User: How can a nanobody grip a mostly helical surface where small hydrophobic residues and glycines lie between polar and charged ones? The target is a stress-response A/B barrel domain-containing protein from leotiomyceta.

Target: MSLTHTVLFQFKADVDSNDVKETCKGFLNLKDQCIHPTSNNPYIISVKGGKDNSPEGMQNGITHGFVLTFNSAEDRDYYVKSDSAHHAFVAKVGGFLEKVIVVDFEDGVY

Starting nanobody: QVQLQESGGGLVQAGGSLRLSCAASGNISSLYYMGWYRQAPGKEREFVAAIFEDGSITYADSVKGRFTISRDNAKNTVYLQMNSLKPEDTAVYYCASDLPAYWGQGTQVTVSS

In silico complex, binder last:
Amino acid sequence: MSLTHTVLFQFKADVDSNDVKETCKGFLNLKDQCIHPTSNNPYIISVKGGKDNSPEGMQNGITHGFVLTFNSAEDRDYYVKSDSAHHAFVAKVGGFLEKVIVVDFEDGVY
Amino acid sequence: QVQLQESGGGLVQAGGSLRLSCAASGNISSLYYMGWYRQAPGKEREFVAAIFEDGSITYADSVKGRFTISRDNAKNTVYLQMNSLKPEDTAVYYCASDLPAYWGQGTQVTVSS
């Protein structure tokens, strides 16, 4: 059962726009950079993300959203806990963010 | 709510060593990572080193081989052993935890030539 990993960022107001752009590109690049140790292949099914453009005004400070799809919870767990490309990304962006919200789900599970 | 308290900064001659400590308290049942960032006057804050919940470690290229990060899980404390210090390492060193980061107040490290 595929798993959706949803990550919402609020960048700090004083972060340079080039740093924001490079952070976003770095997140999207994880699709290619995250390699599973068993298969030696990329294991993230898709990574999509971008700047918020919702007109509803319900962002609560969030500026950007990212959605990743994994084949399984096991692959998501490896990504979060062990993947070295993911860890390097986290360390790089840690200083740019005011808020992070993470919500994970399997489609149709309530 | 996580509170981070740095210590161990000071003045040291080039080639010398310092050990920074960062103690975490508050709602710290599980921290995803703890790490060090630094900011020199007139420069942006830059990543130095981090240790993750699974024990994996990442260093910035500029400090690799000279700095060592370690953790004492019983004390919820992370250490940064800084060897072979250079004047370029002069900065305020900040401890950070999780994403988005909780930040400490910073500790000054000054390396004289």

Model: It must cover the nonpolar surface while satisfying any polar groups it buries. All structures and binding effects here are computed predictions, not experimental findings. Numbering runs sequentially along each chain, without an antibody scheme.

User: The first trial is Tyr32Gln + Phe52Ser + Asp54Asn. In CDR1, Tyr32 hydrogen-bonds to the target's Val80 backbone and His86, and touches Val90. In CDR2, Phe52 covers target His87 and Val90, while Asp54 grazes Lys81, Ser82 and His87. How does the variant compare?

Model: Its predicted binding falls far short of the start, with no reliable placement. Losing two aromatic rings probably removes useful nonpolar contact.

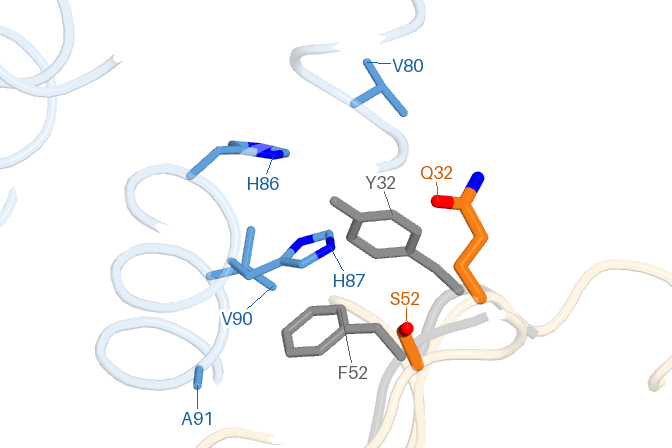
Tyr32Gln + Phe52Ser overlaid on the earlier pose, with old side chains gray, new ones orange, and target residues including Val80, His87 and Val90 blue. Only one of the repeated predictions is pictured each time, with dashes for its possible hydrogen bonds; the text goes by what most predictions agree on, which may be fewer bonds.

User: Is Ala50Arg + Pro100Arg + Ala101Gly expected to weaken binding? Ala50 and Ala101 skim target Ala91 and Gly94 respectively, and Pro100 in CDR3 lies along target Leu97 through Val100.

Model: Yes, weaker binding is expected. The pose is uncertain, but two long, charged side chains may fit poorly here.

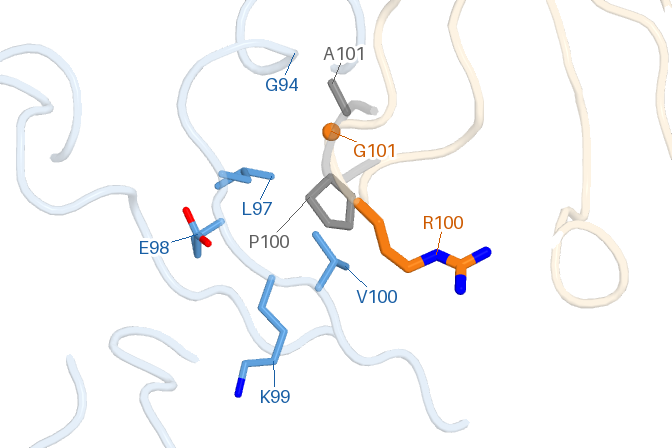
Pro100Arg + Ala101Gly near target Gly94 and Leu97 through Val100.

User: What happens with Phe52Thr + Asp54Trp + Pro100Tyr, which alters contacts with the target's His87 region and Glu98 strand?

Model: Predicted affinity falls sharply, and no clear binding mode emerges. Removing one ring and adding two bulky ones may spoil the shape match.

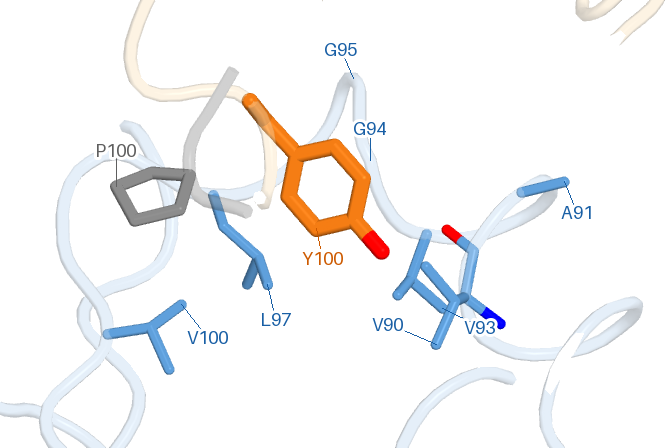
Pro100Tyr overlaid on the earlier pose, near target Gly94, Leu97 and Val100.

User: Assess whether Asp54Asn + Ser56Gln + Leu99Met damages predicted binding. Asp54 grazes target Lys81, Ser56 hydrogen-bonds to target His87, and Leu99 meets target Val90, Gly94, Leu97 and Val100.

Model: It doesn't; modelled binding improves, making this the current lead. Asn54 bonds to the target's Lys81 backbone. Gln56 keeps the bond to target His87, adds one to the Ser82 backbone and touches Ser84. Met99 keeps leucine's partners. Elsewhere, Phe47 gains target Lys92 and Tyr32 loses its bond to target His86. The amides' backbone bonds plausibly help, though no replacement is isolated.

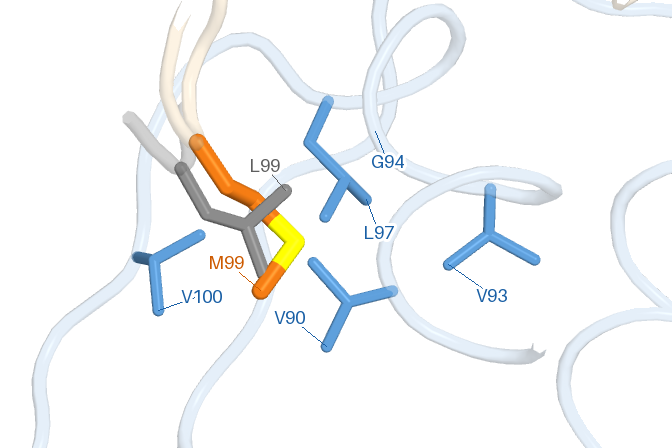
Leu99Met among target Val90, Gly94, Leu97 and Val100.

User: In which direction does Gln56Ser + Met99Ile + Ala101Pro push modelled binding? Gln56 and Met99 hold those contacts, and Ala101 only brushes target Gly94.

Model: Upward in the prediction, so all three carry forward. Ser56 retains only target His87, Ile99 covers target Val90, Gly94 and Leu97, and Pro101 settles against target Gly94. Branched isoleucine and rigid proline may together steady CDR3 where glycine allows a close approach.

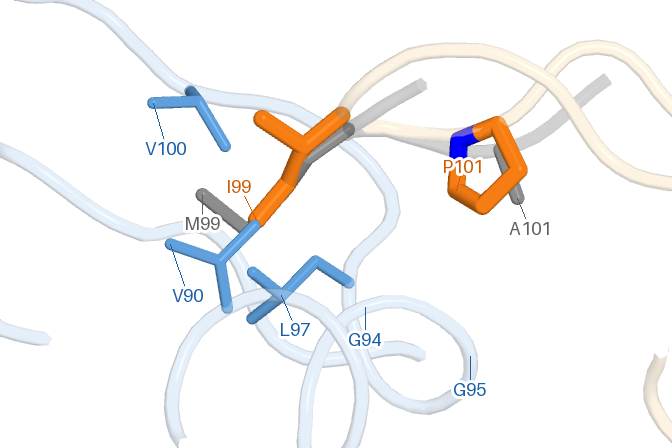
Met99Ile + Ala101Pro beside target Val90, Gly94 and Leu97.

User: Is Ala50Val + Ser56Leu + Pro100Thr predicted to bind more tightly or loosely? Ala50 skims target Ala91, Ser56 bonds to target His87, and Pro100 touches target Glu98 and Val100.

Model: Far more loosely, by prediction, with no dependable pose. Leucine's side chain cannot hydrogen-bond and threonine lacks proline's ring; either could contribute, as could crowding by valine.

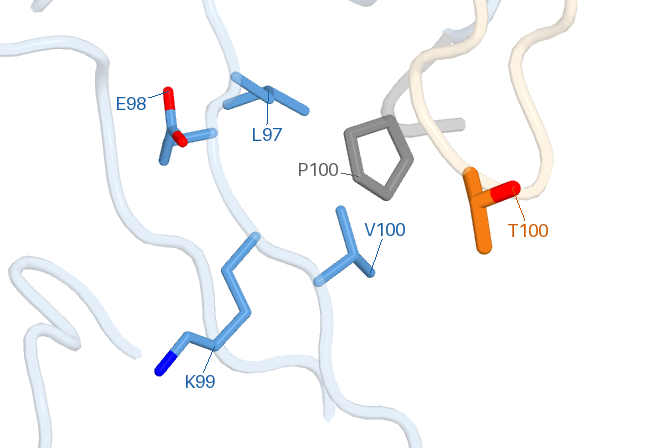
Pro100Thr overlaid on the earlier pose, beside target Leu97 through Val100.

User: How does Phe52Tyr + Asn54Leu + Pro100Arg compare with the current lead? Phe52 covers target His87, Val90 and Ala91, Asn54 bonds to target Lys81, and Pro100 meets the strand.

Model: It falls far short in predicted affinity and cannot be placed reliably. It may mismatch the surface, adding polarity at packing positions while removing a hydrogen-bonding amide.

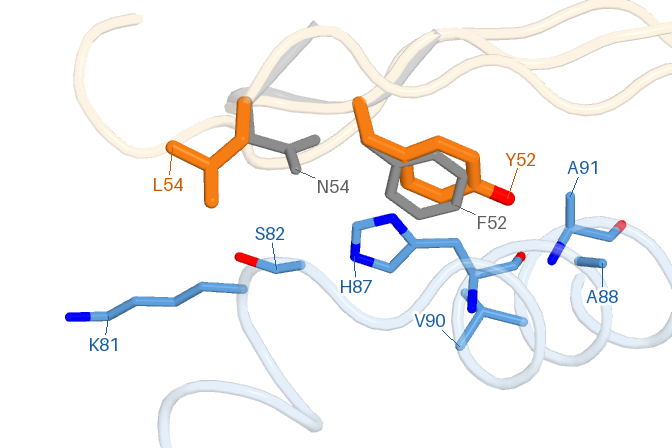
Phe52Tyr + Asn54Leu overlaid on the earlier pose, near target Lys81, His87 and Val90.

User: Would one expect weaker binding from Phe52Trp + Asn54Asp + Thr58Asp? Phe52 and Asn54 have those same partners, and Thr58 rests on target Ala88.

Model: Yes, much weaker binding is expected. Trp52 hydrogen-bonds to target His87 but leaves Ala91, Asp54 trades the target's Lys81 backbone for Ser82, and Asp58 makes little contact. Binder Tyr33, Phe47 and Trp103 also lose contacts, suggesting that the new bonds cannot repay disturbed packing.

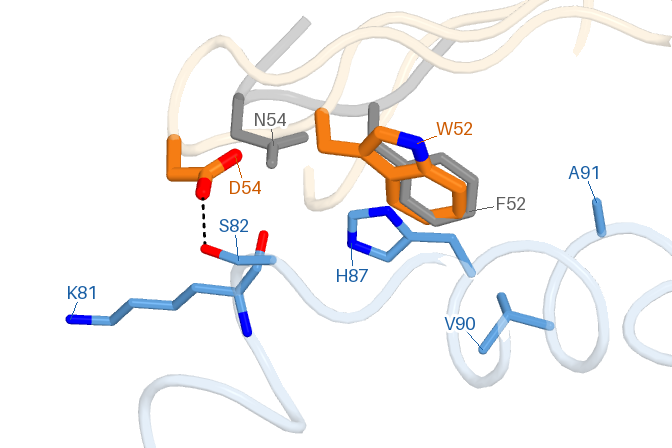
Phe52Trp + Asn54Asp near target Lys81, Ser82, His87 and Val90.

User: What happens with Ser56Gln alone, where serine bonds to target His87?

Model: Predicted affinity rises, and this becomes the current lead. Gln56 keeps that bond and again reaches the target's Ser82 backbone and Ser84. Its longer side chain apparently bridges groups that serine cannot span. The earlier gain accompanying Gln56Ser therefore probably comes from the CDR3 pair.

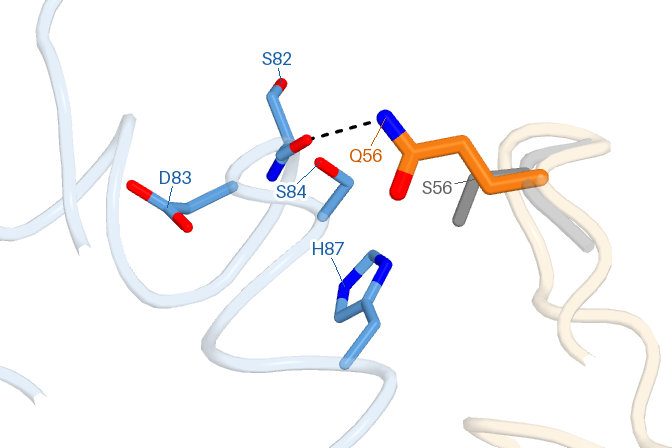
Ser56Gln beside target Ser82, Ser84 and His87.

User: Assess whether Tyr33Ser + Ala50Leu + Ile99Val damages predicted binding. Tyr33 touches target Val90, Ala50 skims target Ala91, and Ile99 covers target Val90, Gly94 and Leu97.

Model: It does; modelled binding suffers greatly. Leu50 reaches target Ala91, but Phe52 loses it. Ser33 has no lasting contact and Val99 only faint ones. The smaller side chains probably leave target Val90 poorly covered.

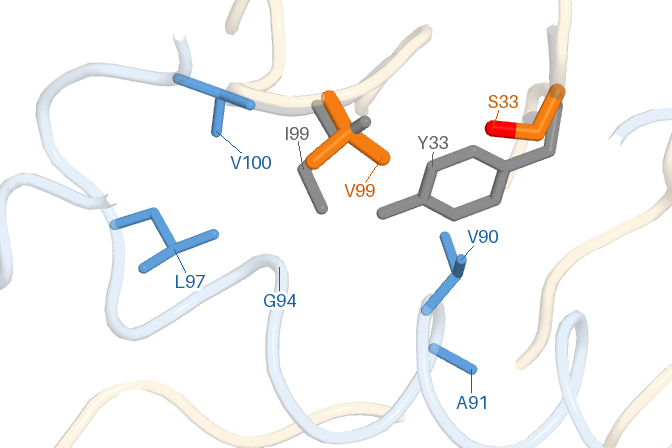
Tyr33Ser + Ile99Val near target Val90, Gly94 and Leu97.

User: In which direction does Tyr32Lys push computed binding? Tyr32 bonds to the target's Val80 backbone and leans on Val90.

Model: Steeply downward in the prediction, leaving the pose unresolved. Flexible, charged lysine presumably cannot replace a ring that covers nonpolar surface while positioning a hydroxyl.

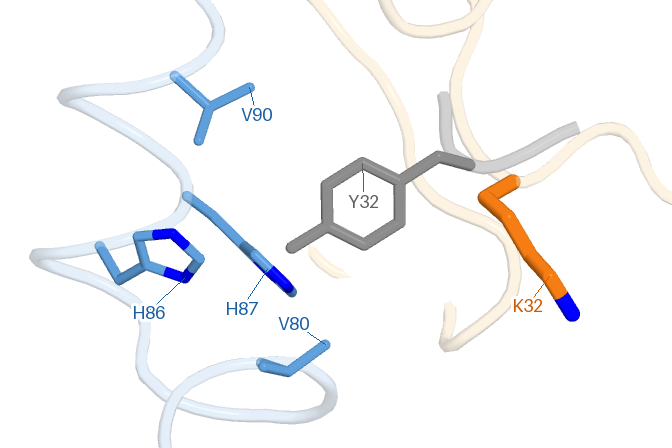
Tyr32Lys overlaid on the earlier pose, near target Val80, His86 and Val90.

User: Is modelled binding tighter or looser with Tyr33Trp + Asn54Lys + Gln56Leu? Tyr33 touches target Val90, while the two amides bond to target Lys81, Ser82 and His87.

Model: It is predicted to be much looser. Trp33 keeps target Val90, Lys54 touches target Lys81 and bonds to Ser82, and Leu56 meets glutamine's partners without hydrogen bonds. Losing the amides' backbone bonds may outweigh new bonds from binder Tyr32 and Tyr37.

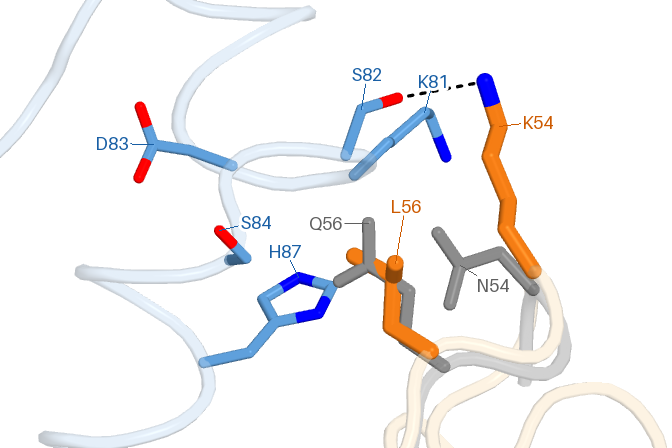
Asn54Lys + Gln56Leu near target Lys81, Ser82, Ser84 and His87.

User: How does Tyr32Phe + Thr58Ser + Pro101Ser compare? The old residues engage target Val80, Ala88 and Gly94, respectively.

Model: Its computed binding falls far below the current lead's, without a trustworthy pose. Each replacement removes something potentially useful: a bonding hydroxyl, a methyl group or a rigid ring. Their effects cannot be separated.

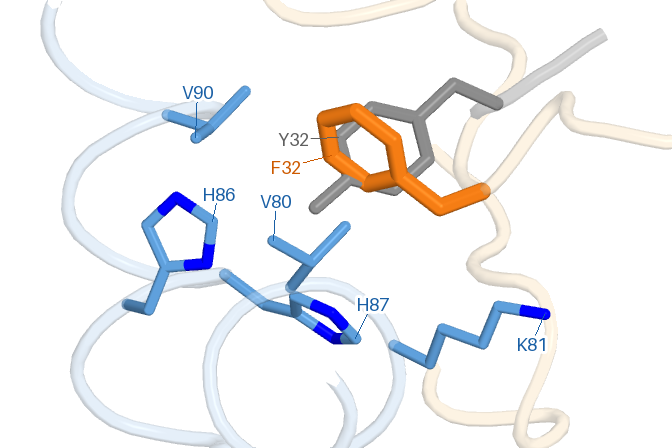
Tyr32Phe near target Val80, His86 and Val90.

User: Is Asn54Asp + Gln56Ser + Pro101Ala expected to weaken binding? The amides hold the target's Lys81 and Ser82 backbone, and proline touches its Gly94.

Model: Yes, far weaker binding is anticipated, and placement is uncertain. This variant is the start plus Leu99Ile, so isoleucine alone seems unable to sustain the gains.

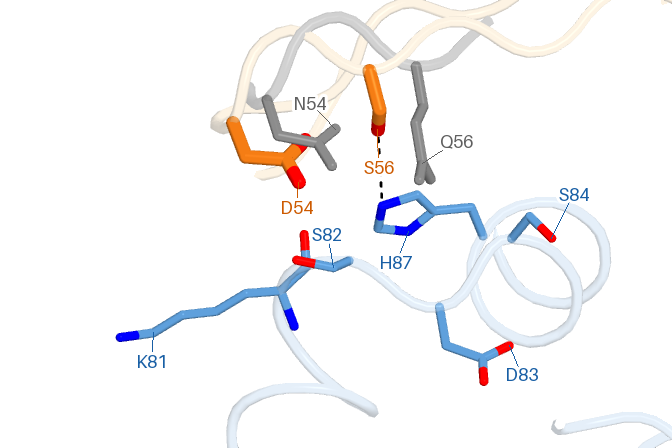
Asn54Asp + Gln56Ser near target Lys81, Ser82 and His87.

User: What happens with Asn54Ser alone, at the bond to the target's Lys81 backbone?

Model: Predicted affinity drops sharply. Ser54 merely brushes target Lys81 and His87. Serine is probably too short to make the bond, so polarity alone seems insufficient.

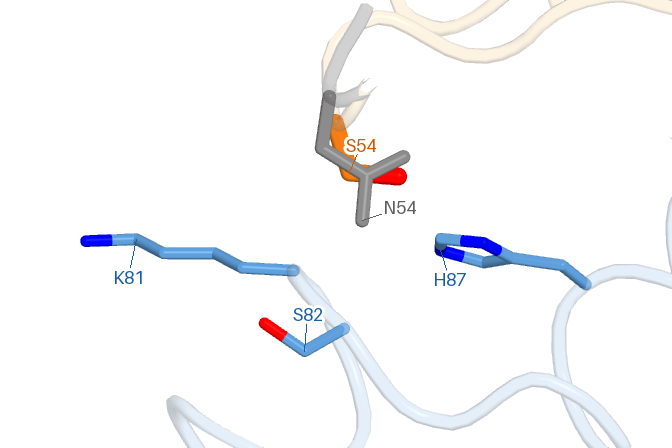
Asn54Ser beside target Lys81, Ser82 and His87.

User: Assess whether Pro101Phe damages modelled binding, given that proline rests on target Gly94.

Model: It does, severely, in the prediction. Phe101 touches target Gly94 and Gly95, but binder Phe47, Phe52 and Ile99 lose target Lys92, Ala91 and Gly94, respectively. Although Ile99 gains target Val100, the large ring may wedge the nanobody away from the helix.

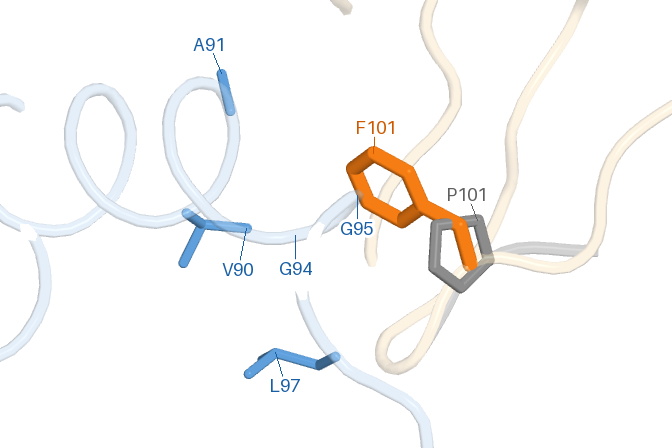
Pro101Phe near target Ala91, Gly94 and Gly95.

User: Which way does Pro100Gly push predicted binding? Pro100 spans target Leu97, Glu98, Lys99 and Val100.

Model: Far downward, as modelled. Gly100 makes only glancing contacts, and neighboring Pro101 loses target Gly94. Glycine likely costs both contact surface and loop rigidity.

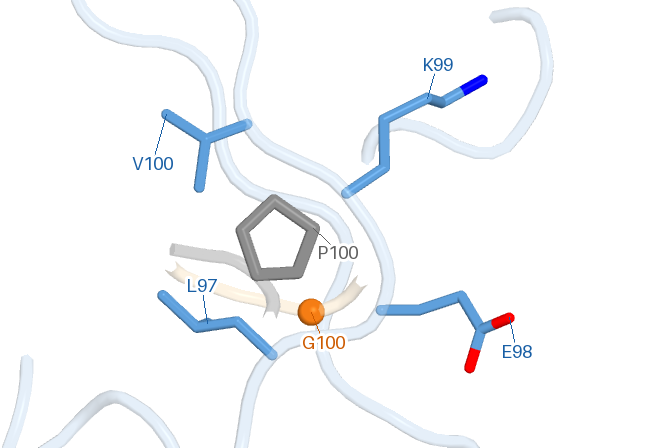
Pro100Gly beside target Leu97 through Val100.

User: Is Tyr32Leu + Ala50Tyr + Phe52Trp expected to bind more tightly or loosely? Tyr32 engages target Val80 and Val90, Ala50 skims target Ala91, and Phe52 covers target His87, Val90 and Ala91.

Model: Much more loosely, according to the prediction. No settled pose is available to explain it, though a lost hydroxyl and crowding against the helix are plausible.

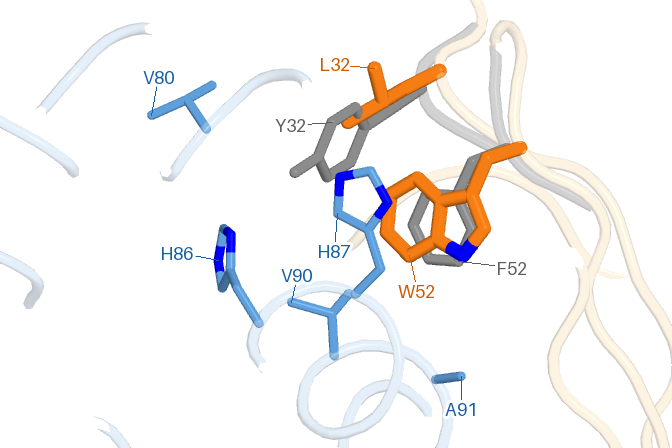
Tyr32Leu + Phe52Trp near target Val80, His87 and Val90.

User: Which design is best overall, and what does this target want?

Model: The best carries Asp54Asn + Ser56Gln + Leu99Ile + Ala101Pro. It has a confidently modelled interface and is predicted to bind far better than the start.

Final nanobody: QVQLQESGGGLVQAGGSLRLSCAASGNISSLYYMGWYRQAPGKEREFVAAIFENGQITYADSVKGRFTISRDNAKNTVYLQMNSLKPEDTAVYYCASDIPPYWGQGTQVTVSS

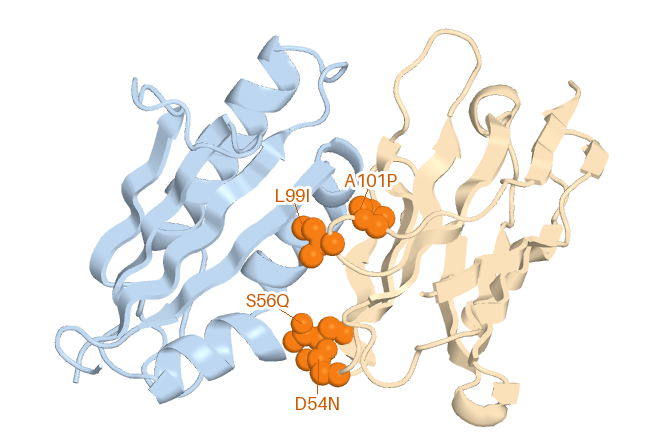
The final complex, with the target pale blue, the binder pale orange and side chains differing from the start as orange spheres.

The predictions favor nonpolar cover around target Val90, supplied by binder Tyr32, Tyr33, Phe52 and Ile99, with Tyr32 also bonding to the target's Val80 backbone. At the polar edge, they favor neutral amides of suitable reach: Asn54 for the target's Lys81 backbone, and Gln56 for its Ser82 backbone and His87. In CDR3, they favor compact, rigid residues, with Pro100 along the strand and Pro101 against target Gly94. Thr58 meets target Ala88, while framework Tyr37, Phe47 and Trp103, never varied, line the helix from target Ala91 to Gly95.

Single replacements argue against lysine at binder position 32, serine at 54 or 56, glycine at 100 and phenylalanine at 101. Combined replacements suggest, less firmly, avoiding bulk at 50, leucine at 56, smaller side chains at 33 and 99, and changes to Phe52.